# Supplementary Note: A Nanobody on the Helical Face of a Coiled-Coil Protein

## The covered surface and the starting contacts

The surface covered by the binder was a helical stretch near the start of the target, a coiled coil domain-containing protein from Pseudomonadota. It mixed small alanines, the long side chains of lysines and a band of acidic residues. All structures and outcomes described here were computed, not measured in the laboratory.

Target sequence: MADLEHYKAKLNAQLDEWKADLDKMRAKADSKSADARKEMNESIEALESKLAQGRSKLEELRGASTEAFESMRAGANNAWDSIKEAFDKAKSKF

The binder was a nanobody, numbered sequentially along its chain.

Starting nanobody: QVQLQESGGGLVQAGGSLRLSCAASGSTSDIFAMGWYRQAPGKQRELVAVIIGRGTSYADSVKGRFTISRDNAKNTVYLQMDSLRPEDTAVYYCNADLGISSGEFYWGQGTQVTVSS

Folding the sequences together gives this model.
Amino acid sequence: MADLEHYKAKLNAQLDEWKADLDKMRAKADSKSADARKEMNESIEALESKLAQGRSKLEELRGASTEAFESMRAGANNAWDSIKEAFDKAKSKF
Amino acid sequence: QVQLQESGGGLVQAGGSLRLSCAASGSTSDIFAMGWYRQAPGKQRELVAVIIGRGTSYADSVKGRFTISRDNAKNTVYLQMDSLRPEDTAVYYCNADLGISSGEFYWGQGTQVTVSS
């Protein structure tokens, strides 16, 4: 059985892993011509926004009572699924 | 079906170090996250650290002293424990988790860590 702290830790570790993915994407974009780099940079900015939203959601969960946490779990799962989808779609450009 | 085997526990003086290992076998491709928990006598089991890919998260009580890491080639996760304190005394359990929203975990048998003052 996962406790509240385990769930929040998984969410945090996943954000940290996505940040590492984004850092690699930035490095690849920096190696490209100006034309190729523009579209990659737009994708990177979109992913940065998604990660910022994820960090904000995690802070909401960290501040929530145990009772509020259970009501927020589905929304958090959906947010992380949305971030994952964004990263999966962007990877083909890099 | 995932099997987990911990090793590396023992007795150490305060300020010392230990490195725990957890080898995973079986259906290891299904593993989403691995981590370490601990349970001191009379206490609830508590999270110590989690690793997903290169991403990590730590309990506040161990940040800066413990480091979780993994060797993907060996399906092994490690917990390097430095600056150990008597309150770190516990049975340490390795854990494997099949998804972000999953409530299903696999657990190792545990390894005792005792920190003497």
């Amino acid at each position: 059985m996962a406790d509240l702290e385990h769930y929040k830790a998984k969410l945090n570790a996943q954000l940290d892993e996505w940040k590492a993915d984004l850092d690699k994407m930035r490095a690849k974009a920096d190696s490209k011509s100006a034309d190729a780099r523009k579209e990659m940079n737009e994708s990177i900015e979109a992913l940065e926004s998604k990660l910022a939203q994820g960090r904000s959601k995690l802070e909401e969960l960290r501040g929530a009572s145990t009772e509020a946490f259970e009501s927020m779990r589905a929304g958090a799962n959906n947010a992380w699924d949305s971030i994952k989808e964004a990263f999966d779609k962007a990877k083909s450009k890099f | 079906q995932v099997q987990l085997q911990e090793s590396g526990g023992g007795l150490v003086q305060a300020g010392g170090s230990l490195r725990l290992s957890c080898a995973a076998s079986g259906s290891t491709s299904d593993i989403f996250a691995m981590g370490w928990y601990r349970q001191a006598p009379g206490k609830q089991r508590e999270l110590v650290a989690v690793i997903i890919g290169r991403g990590t998260s730590y309990a506040d009580s161990v940040k800066g002293r413990f480091t979780i890491s993994r060797d993907n080639a060996k399906n092994t996760v490690y917990l390097q424990m430095d600056s150990l304190r008597p309150e770190d005394t516990a049975v340490y359990y390795c854990n494997a988790d099949l998804g972000i929203s999953s409530g299903e975990f696999y657990w190792g048998q545990g390894t005792q860590v005792t920190v003497s003052s």

In the starting model, the nanobody's CDR2 lay along target residues Ala9 to Asp21. Its Ile52 sat against Lys10, Ala13 and Gln14, while its Arg54 paired with Glu17 and Asp21. CDR3 covered Lys10 and Leu11, and Tyr37 and Phe105 of the binder rested on target His6. Each mutant below was compared with the incumbent, the best design up to that point.

## The middle of CDR2 and the CDR3 loop

The first mutant carried Ile52 to Met in CDR2. Ile52 packed against target Lys10, Ala13 and Gln14. The predicted effect was strongly negative, and the incumbent stayed. The model gave no reliable placement for Met52, so its contacts cannot be read. Since methionine is also greasy, the likely problem was its longer, unbranched shape.

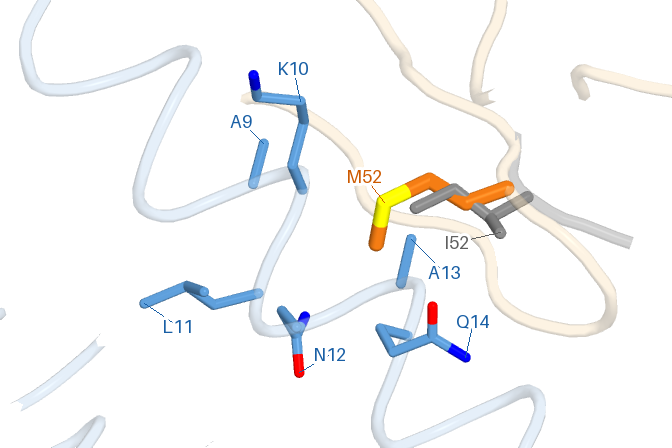
Ile52 to Met, with the old side chain gray, the new one orange and target residues including Lys10, Ala13 and Gln14 blue; the mutant is laid onto the earlier pose. Here and below, any dashes link polar atoms that lie close in one sampled model; the description keeps to bonds found in a majority of the models.

Next came Ile100 to Leu in CDR3. Ile100 packed on target Lys10 and Leu11, and its backbone hydrogen-bonded to Lys10. Here the predicted effect was positive, and the mutant became the incumbent. Leu100 kept these contacts and added packing on target Trp80, which probably explains the gain: more greasy surface was covered.

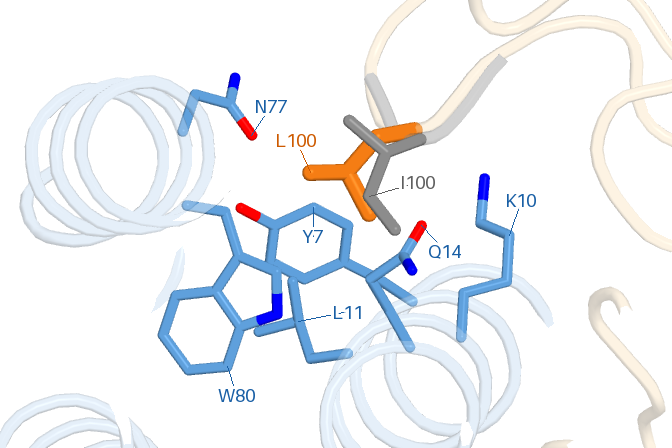
Ile100 to Leu, near target Lys10, Leu11 and Trp80.

## The CDR2 turn beside the acidic band

A mutant with Thr56 to Tyr followed. Thr56 held target Asp16 through a backbone hydrogen bond. The replacement had a strongly negative predicted effect and was dropped. Tyr56 made only marginal contact with Asn12, Ala13 and Asp16, and the backbone bond was gone; that loss is the likeliest reason.

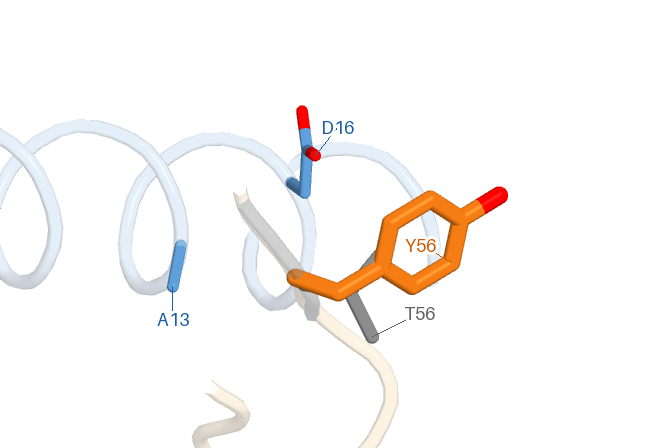
Thr56 to Tyr, near target Ala13 and Asp16.

Three replacements were then made together: Ile52 to Pro, Gly53 to Leu and Ser57 to Ile. Ile52 had its packing described above, Gly53 grazed target Glu17, and Ser57 touched Ala9 and Asn12, with a hydrogen bond to Asn12. The predicted effect was strongly negative, leaving the incumbent in place. No trustworthy pose emerged, and the three changes cannot be separated, though Ile57 could no longer offer a side-chain hydrogen bond to Asn12.

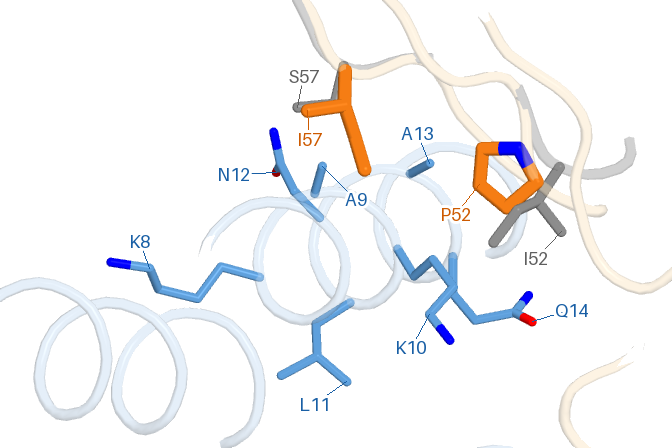
Ser57 to Ile and Ile52 to Pro, near target Ala9, Asn12 and Ala13, laid onto the earlier pose.

Gly53 to Arg was tested alone. Gly53 had only slight contact with target Glu17. For this mutant the predicted effect was negative, and the incumbent was retained. Arg53 did form a salt bridge and a backbone hydrogen bond with Glu17; Gly55 gained a backbone bond to the same residue, and Ser57 packed on Ala13. However, Ile52 lost its packing on Lys10. Glu17 was already paired with Arg54, so a second positive charge may have added too little to offset that loss.

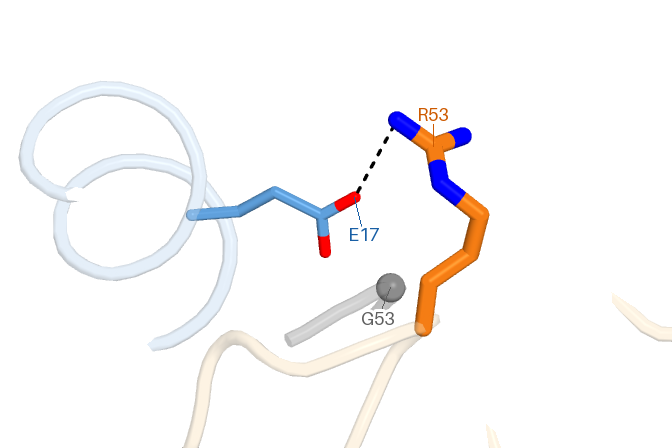
Gly53 to Arg, near target Glu17.

The next mutant carried Ile52 to Asp, at the position that packed on target Lys10, Ala13 and Gln14. Its predicted effect was strongly negative, and it was not carried forward. The model settled on no dependable pose. A charged side chain probably suited the greasy contact with Ala13 poorly, even with Lys10 nearby.

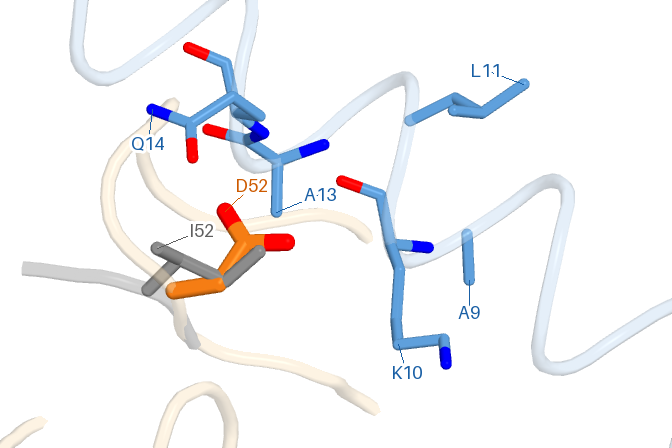
Ile52 to Asp, near target Lys10, Ala13 and Gln14, laid onto the earlier pose.

## CDR3 and its neighbouring loops

In CDR3, Asp97 to Ser was examined. Asp97 formed a salt bridge with target Lys10, packed on it, and hydrogen-bonded to His6. The predicted effect was positive, and this mutant became the incumbent. Ser97 kept a hydrogen bond to Lys10 but no salt bridge. The contacts alone do not explain why giving up the charge pair helped.

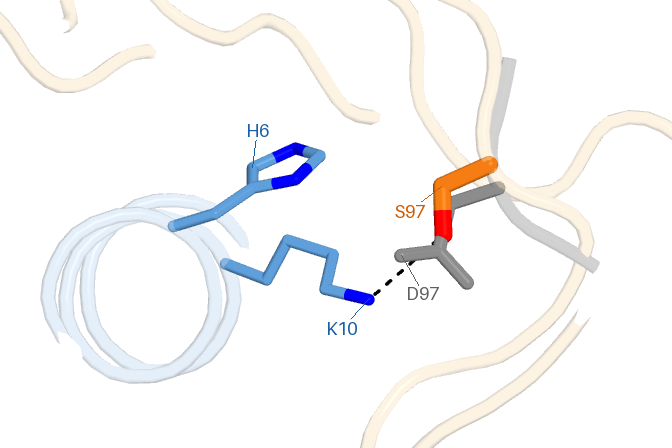
Asp97 to Ser, near target His6 and Lys10.

A triple mutant combined Phe32 to Tyr in CDR1, Ser57 to Trp in CDR2 and Ser97 to Thr in CDR3. Phe32 packed on target Lys10, Ser57 packed on Ala9 and Asn12 and hydrogen-bonded to Asn12, and Ser97 hydrogen-bonded to Lys10. Together they had a positive predicted effect and became the incumbent. Tyr32 kept its packing and gained a hydrogen bond to Gln14; Trp57 still packed on Ala9 and Asn12 but lost the hydrogen bond; Thr97 now packed on His6. Leu100 also reached Tyr7. Added aromatic and greasy contact may have helped, but the shares of the three replacements are unknown.

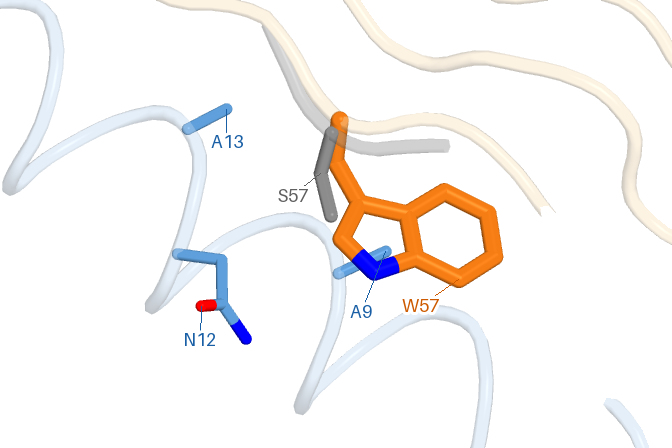
Ser57 to Trp, near target Ala9, Asn12 and Ala13.

Another triple mutant brought Gly55 to Tyr, Trp57 to Phe and Leu100 to Glu. Gly55 lightly touched target Ala13, Asp16 and Glu17; Trp57 packed on Ala9 and Asn12; Leu100 packed on Tyr7, Lys10, Leu11 and Trp80, with a backbone bond to Lys10. The predicted effect was strongly negative, so the incumbent stood. No reliable pose was produced. Glu100 would have set a charge among largely greasy neighbours, a plausible but unisolated cause.

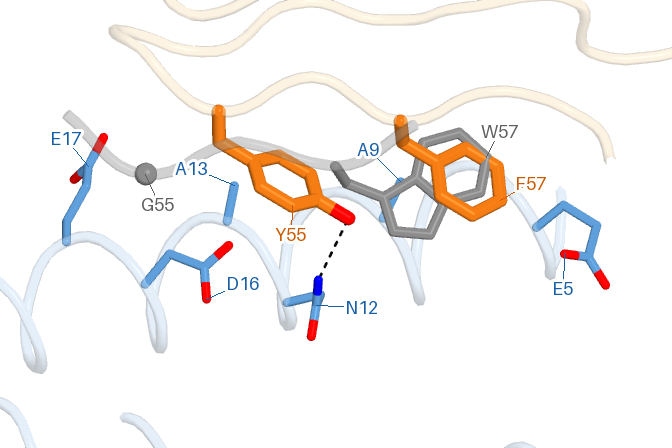
Gly55 to Tyr and Trp57 to Phe, near target Ala9, Asn12, Asp16 and Glu17.

At the far end of CDR3, Phe105 to Tyr was tried. Phe105 packed on target His6. The predicted effect was neutral, and the incumbent was kept. Tyr105 retained the packing and added hydrogen bonds to Asp3 and His6. The extra polar contacts perhaps did little more than repay the cost of removing water from the new hydroxyl.

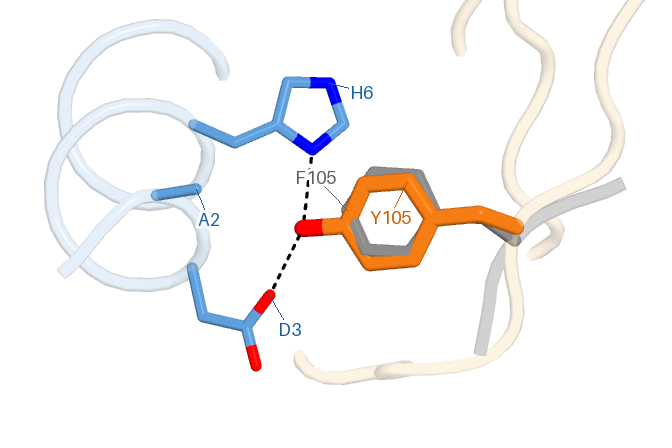
Phe105 to Tyr, near target Asp3 and His6.

Asn95 to Ile came next. Asn95, at the start of CDR3, made only slight contact with target His6. Even so, the predicted effect was strongly negative, and the replacement was discarded. The model had no firm placement for Ile95. So slight a contact does not explain so large a loss; the polar asparagine may matter more within the nanobody itself.

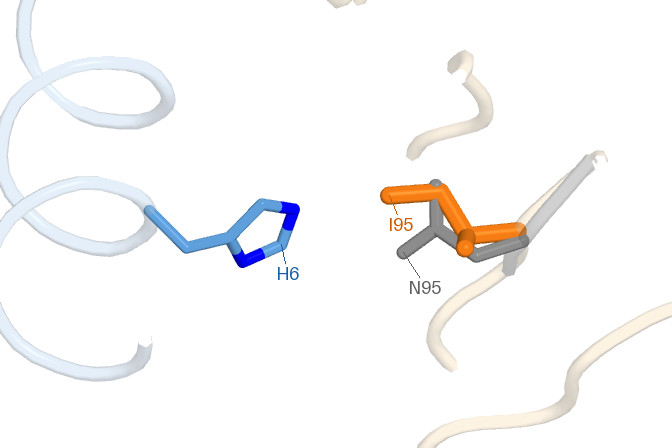
Asn95 to Ile, near target His6, laid onto the earlier pose.

## CDR2 revisited and the tip of CDR3

The next mutant had Ile52 to Trp, again where isoleucine packed on target Lys10, Ala13 and Gln14. A strongly negative predicted effect followed, and the incumbent was unchanged. No dependable contacts could be read. Tryptophan is greasy but much larger, so it was probably too big for this spot.

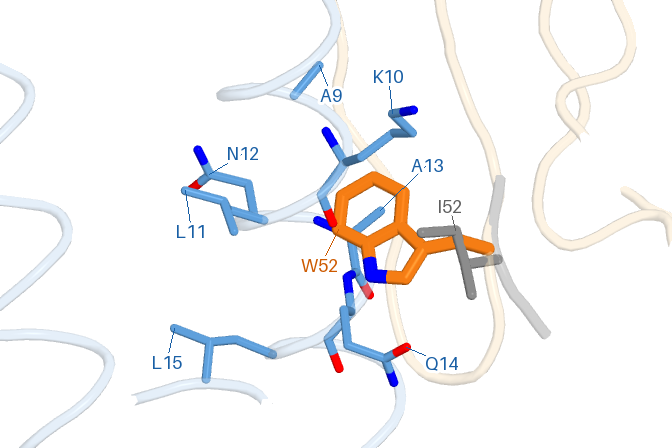
Ile52 to Trp, near target Lys10, Ala13 and Gln14, laid onto the earlier pose.

Arg54 to Thr was tested alone. Arg54 formed salt bridges with target Glu17 and Asp21, packed on Glu17 and Ala20, and bonded to Glu17 through its backbone, but its charge lay close to that of Lys24. The predicted effect was neutral, and Arg54 remained in the incumbent. Thr54 kept the backbone bond and had a further hydrogen bond to Glu17, while Gly55 gained a backbone bond to Glu17. These, with relief from Lys24, may have balanced the lost salt bridges.

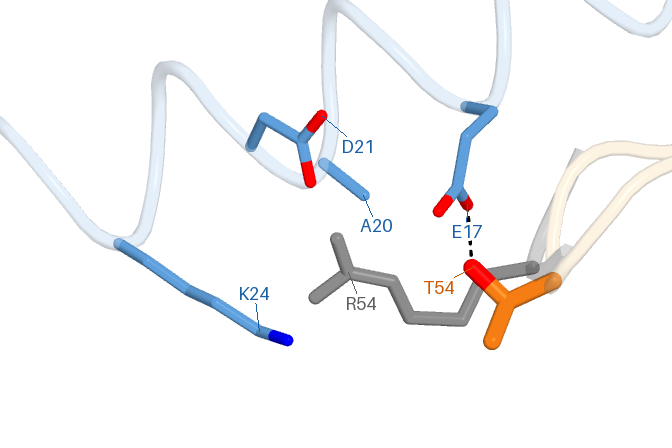
Arg54 to Thr, near target Glu17, Asp21 and Lys24.

At the neighbouring site, the mutant carried Thr56 to Arg. Thr56 used its backbone to hydrogen-bond target Asp16. The predicted effect was again neutral, with the incumbent retained. Arg56 preserved that bond and showed no new contact, which fits the unchanged result.

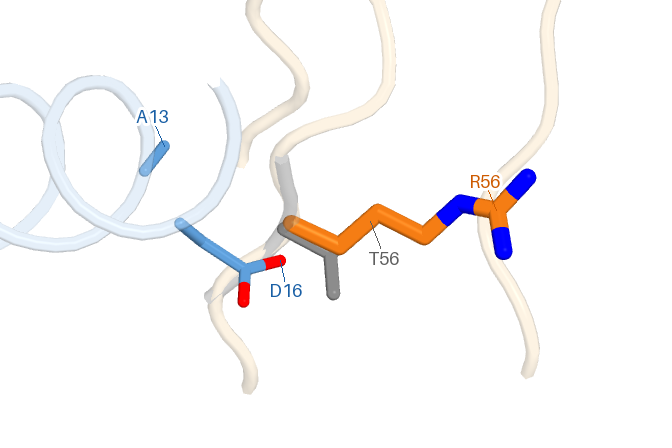
Thr56 to Arg, near target Ala13 and Asp16.

Tyr32 to Gln, Arg54 to Leu and Thr97 to Gly were then combined. Tyr32 packed on target Lys10 and hydrogen-bonded to Gln14, Arg54 had the acidic contacts just described, and Thr97 packed on His6. The predicted effect was strongly negative, and none of the three was kept. The pose was unreliable. Leu54 could not pair with Glu17 or Asp21, but the blame cannot be assigned to one change.

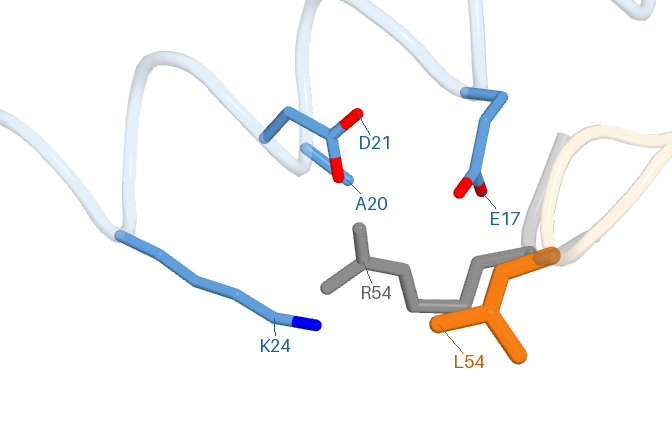
Arg54 to Leu, near target Glu17, Asp21 and Lys24.

A further mutant joined Ile52 to Val, Arg54 to Pro and Thr56 to Val. These positions supplied packing on target Lys10, Ala13 and Gln14, the salt bridges to Glu17 and Asp21, and the backbone bond to Asp16. The predicted effect was negative, and the incumbent held. Val52 packed only on Ala13 and Pro54 only on Glu17, while Val56 kept its backbone bond. Lost packing and charge pairing probably both contributed.

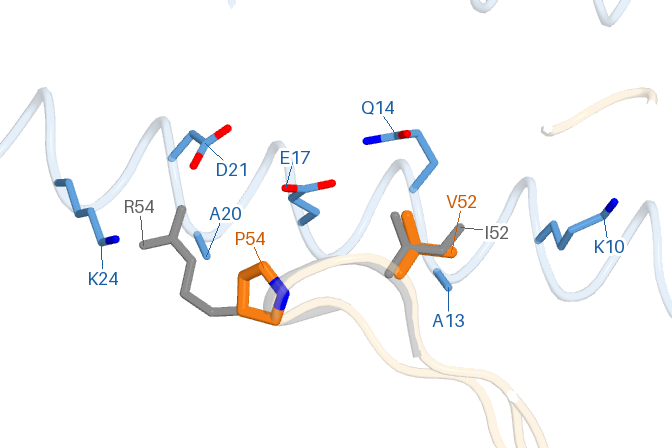
Arg54 to Pro and Ile52 to Val, near target Ala13, Glu17 and Asp21.

In CDR3, Ser101 to Pro was considered. Ser101 hydrogen-bonded to target Asn77. The predicted effect was strongly negative, and serine stayed. No reliable pose was available. Proline has no hydroxyl and is rigid, so it probably lost the bond and strained the loop.

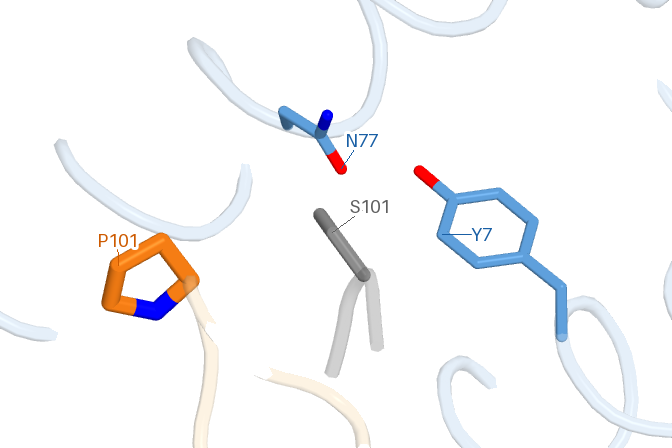
Ser101 to Pro, near target Tyr7 and Asn77, laid onto the earlier pose.

Ile52 to Tyr, Gly53 to Thr and Gly55 to Leu formed another triple mutant. Ile52 packed as before, while the two glycines lightly touched the target around Glu17. The predicted effect was strongly negative, and the incumbent was unchanged. The model offered no firm pose. Added bulk in a tight turn is a likely cause, though the changes were not separated.

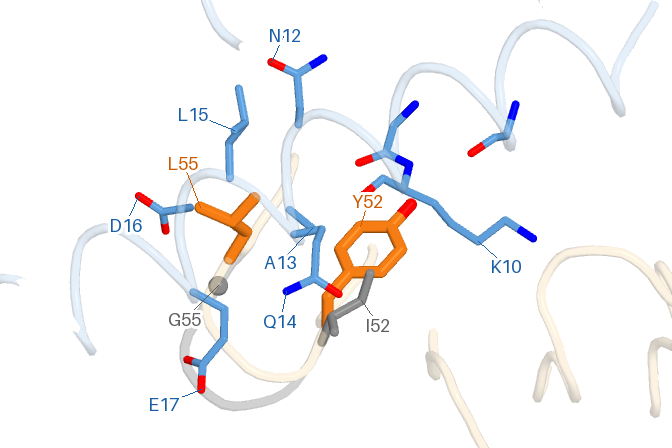
Ile52 to Tyr and Gly55 to Leu, near target Lys10, Ala13, Asp16 and Glu17, laid onto the earlier pose.

## The resulting design

The overall best was the mutant carrying Tyr32, Trp57, Thr97 and Leu100. Its predicted improvement over the starting nanobody was large, and its modelled interface was confident.

Best design: QVQLQESGGGLVQAGGSLRLSCAASGSTSDIYAMGWYRQAPGKQRELVAVIIGRGTWYADSVKGRFTISRDNAKNTVYLQMDSLRPEDTAVYYCNATLGLSSGEFYWGQGTQVTVSS

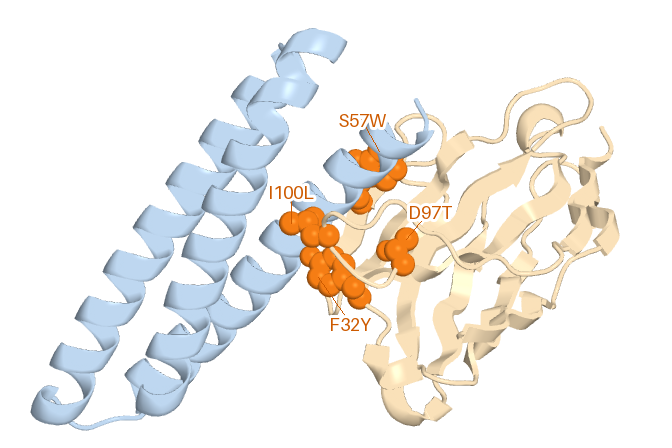
The whole complex, with the target pale blue, the nanobody pale orange and the side chains that differ from the start shown as orange spheres.

## What this target wants from a binder

The predictions favor isoleucine at binder position 52, against target Lys10, Ala13 and Gln14. Methionine, aspartate and tryptophan each failed there alone; valine, proline and tyrosine appeared only in losing combinations. At position 100, they favor leucine, which reaches Trp80 as well as Lys10 and Leu11. A charge there is best avoided, though glutamate was tested only in company.

At position 97, small serine was preferred to aspartate despite the lost salt bridge. Threonine there, Tyr32 and Trp57 entered together, so they are supported as a set. Position 105 suits an aromatic ring, either phenylalanine or tyrosine.

Along the acidic band, position 56 should keep its backbone bond to Asp16: arginine did, tyrosine did not. Arg54 pairs well with Glu17 and Asp21, yet threonine was predicted to serve equally, so the salt bridges are not essential. Glycine is favored at 53, where arginine alone was worse, and more tentatively at 55, where larger residues failed only in combinations. Asn95 and Ser101 are best left alone, even though the contacts of Asn95 do not show why.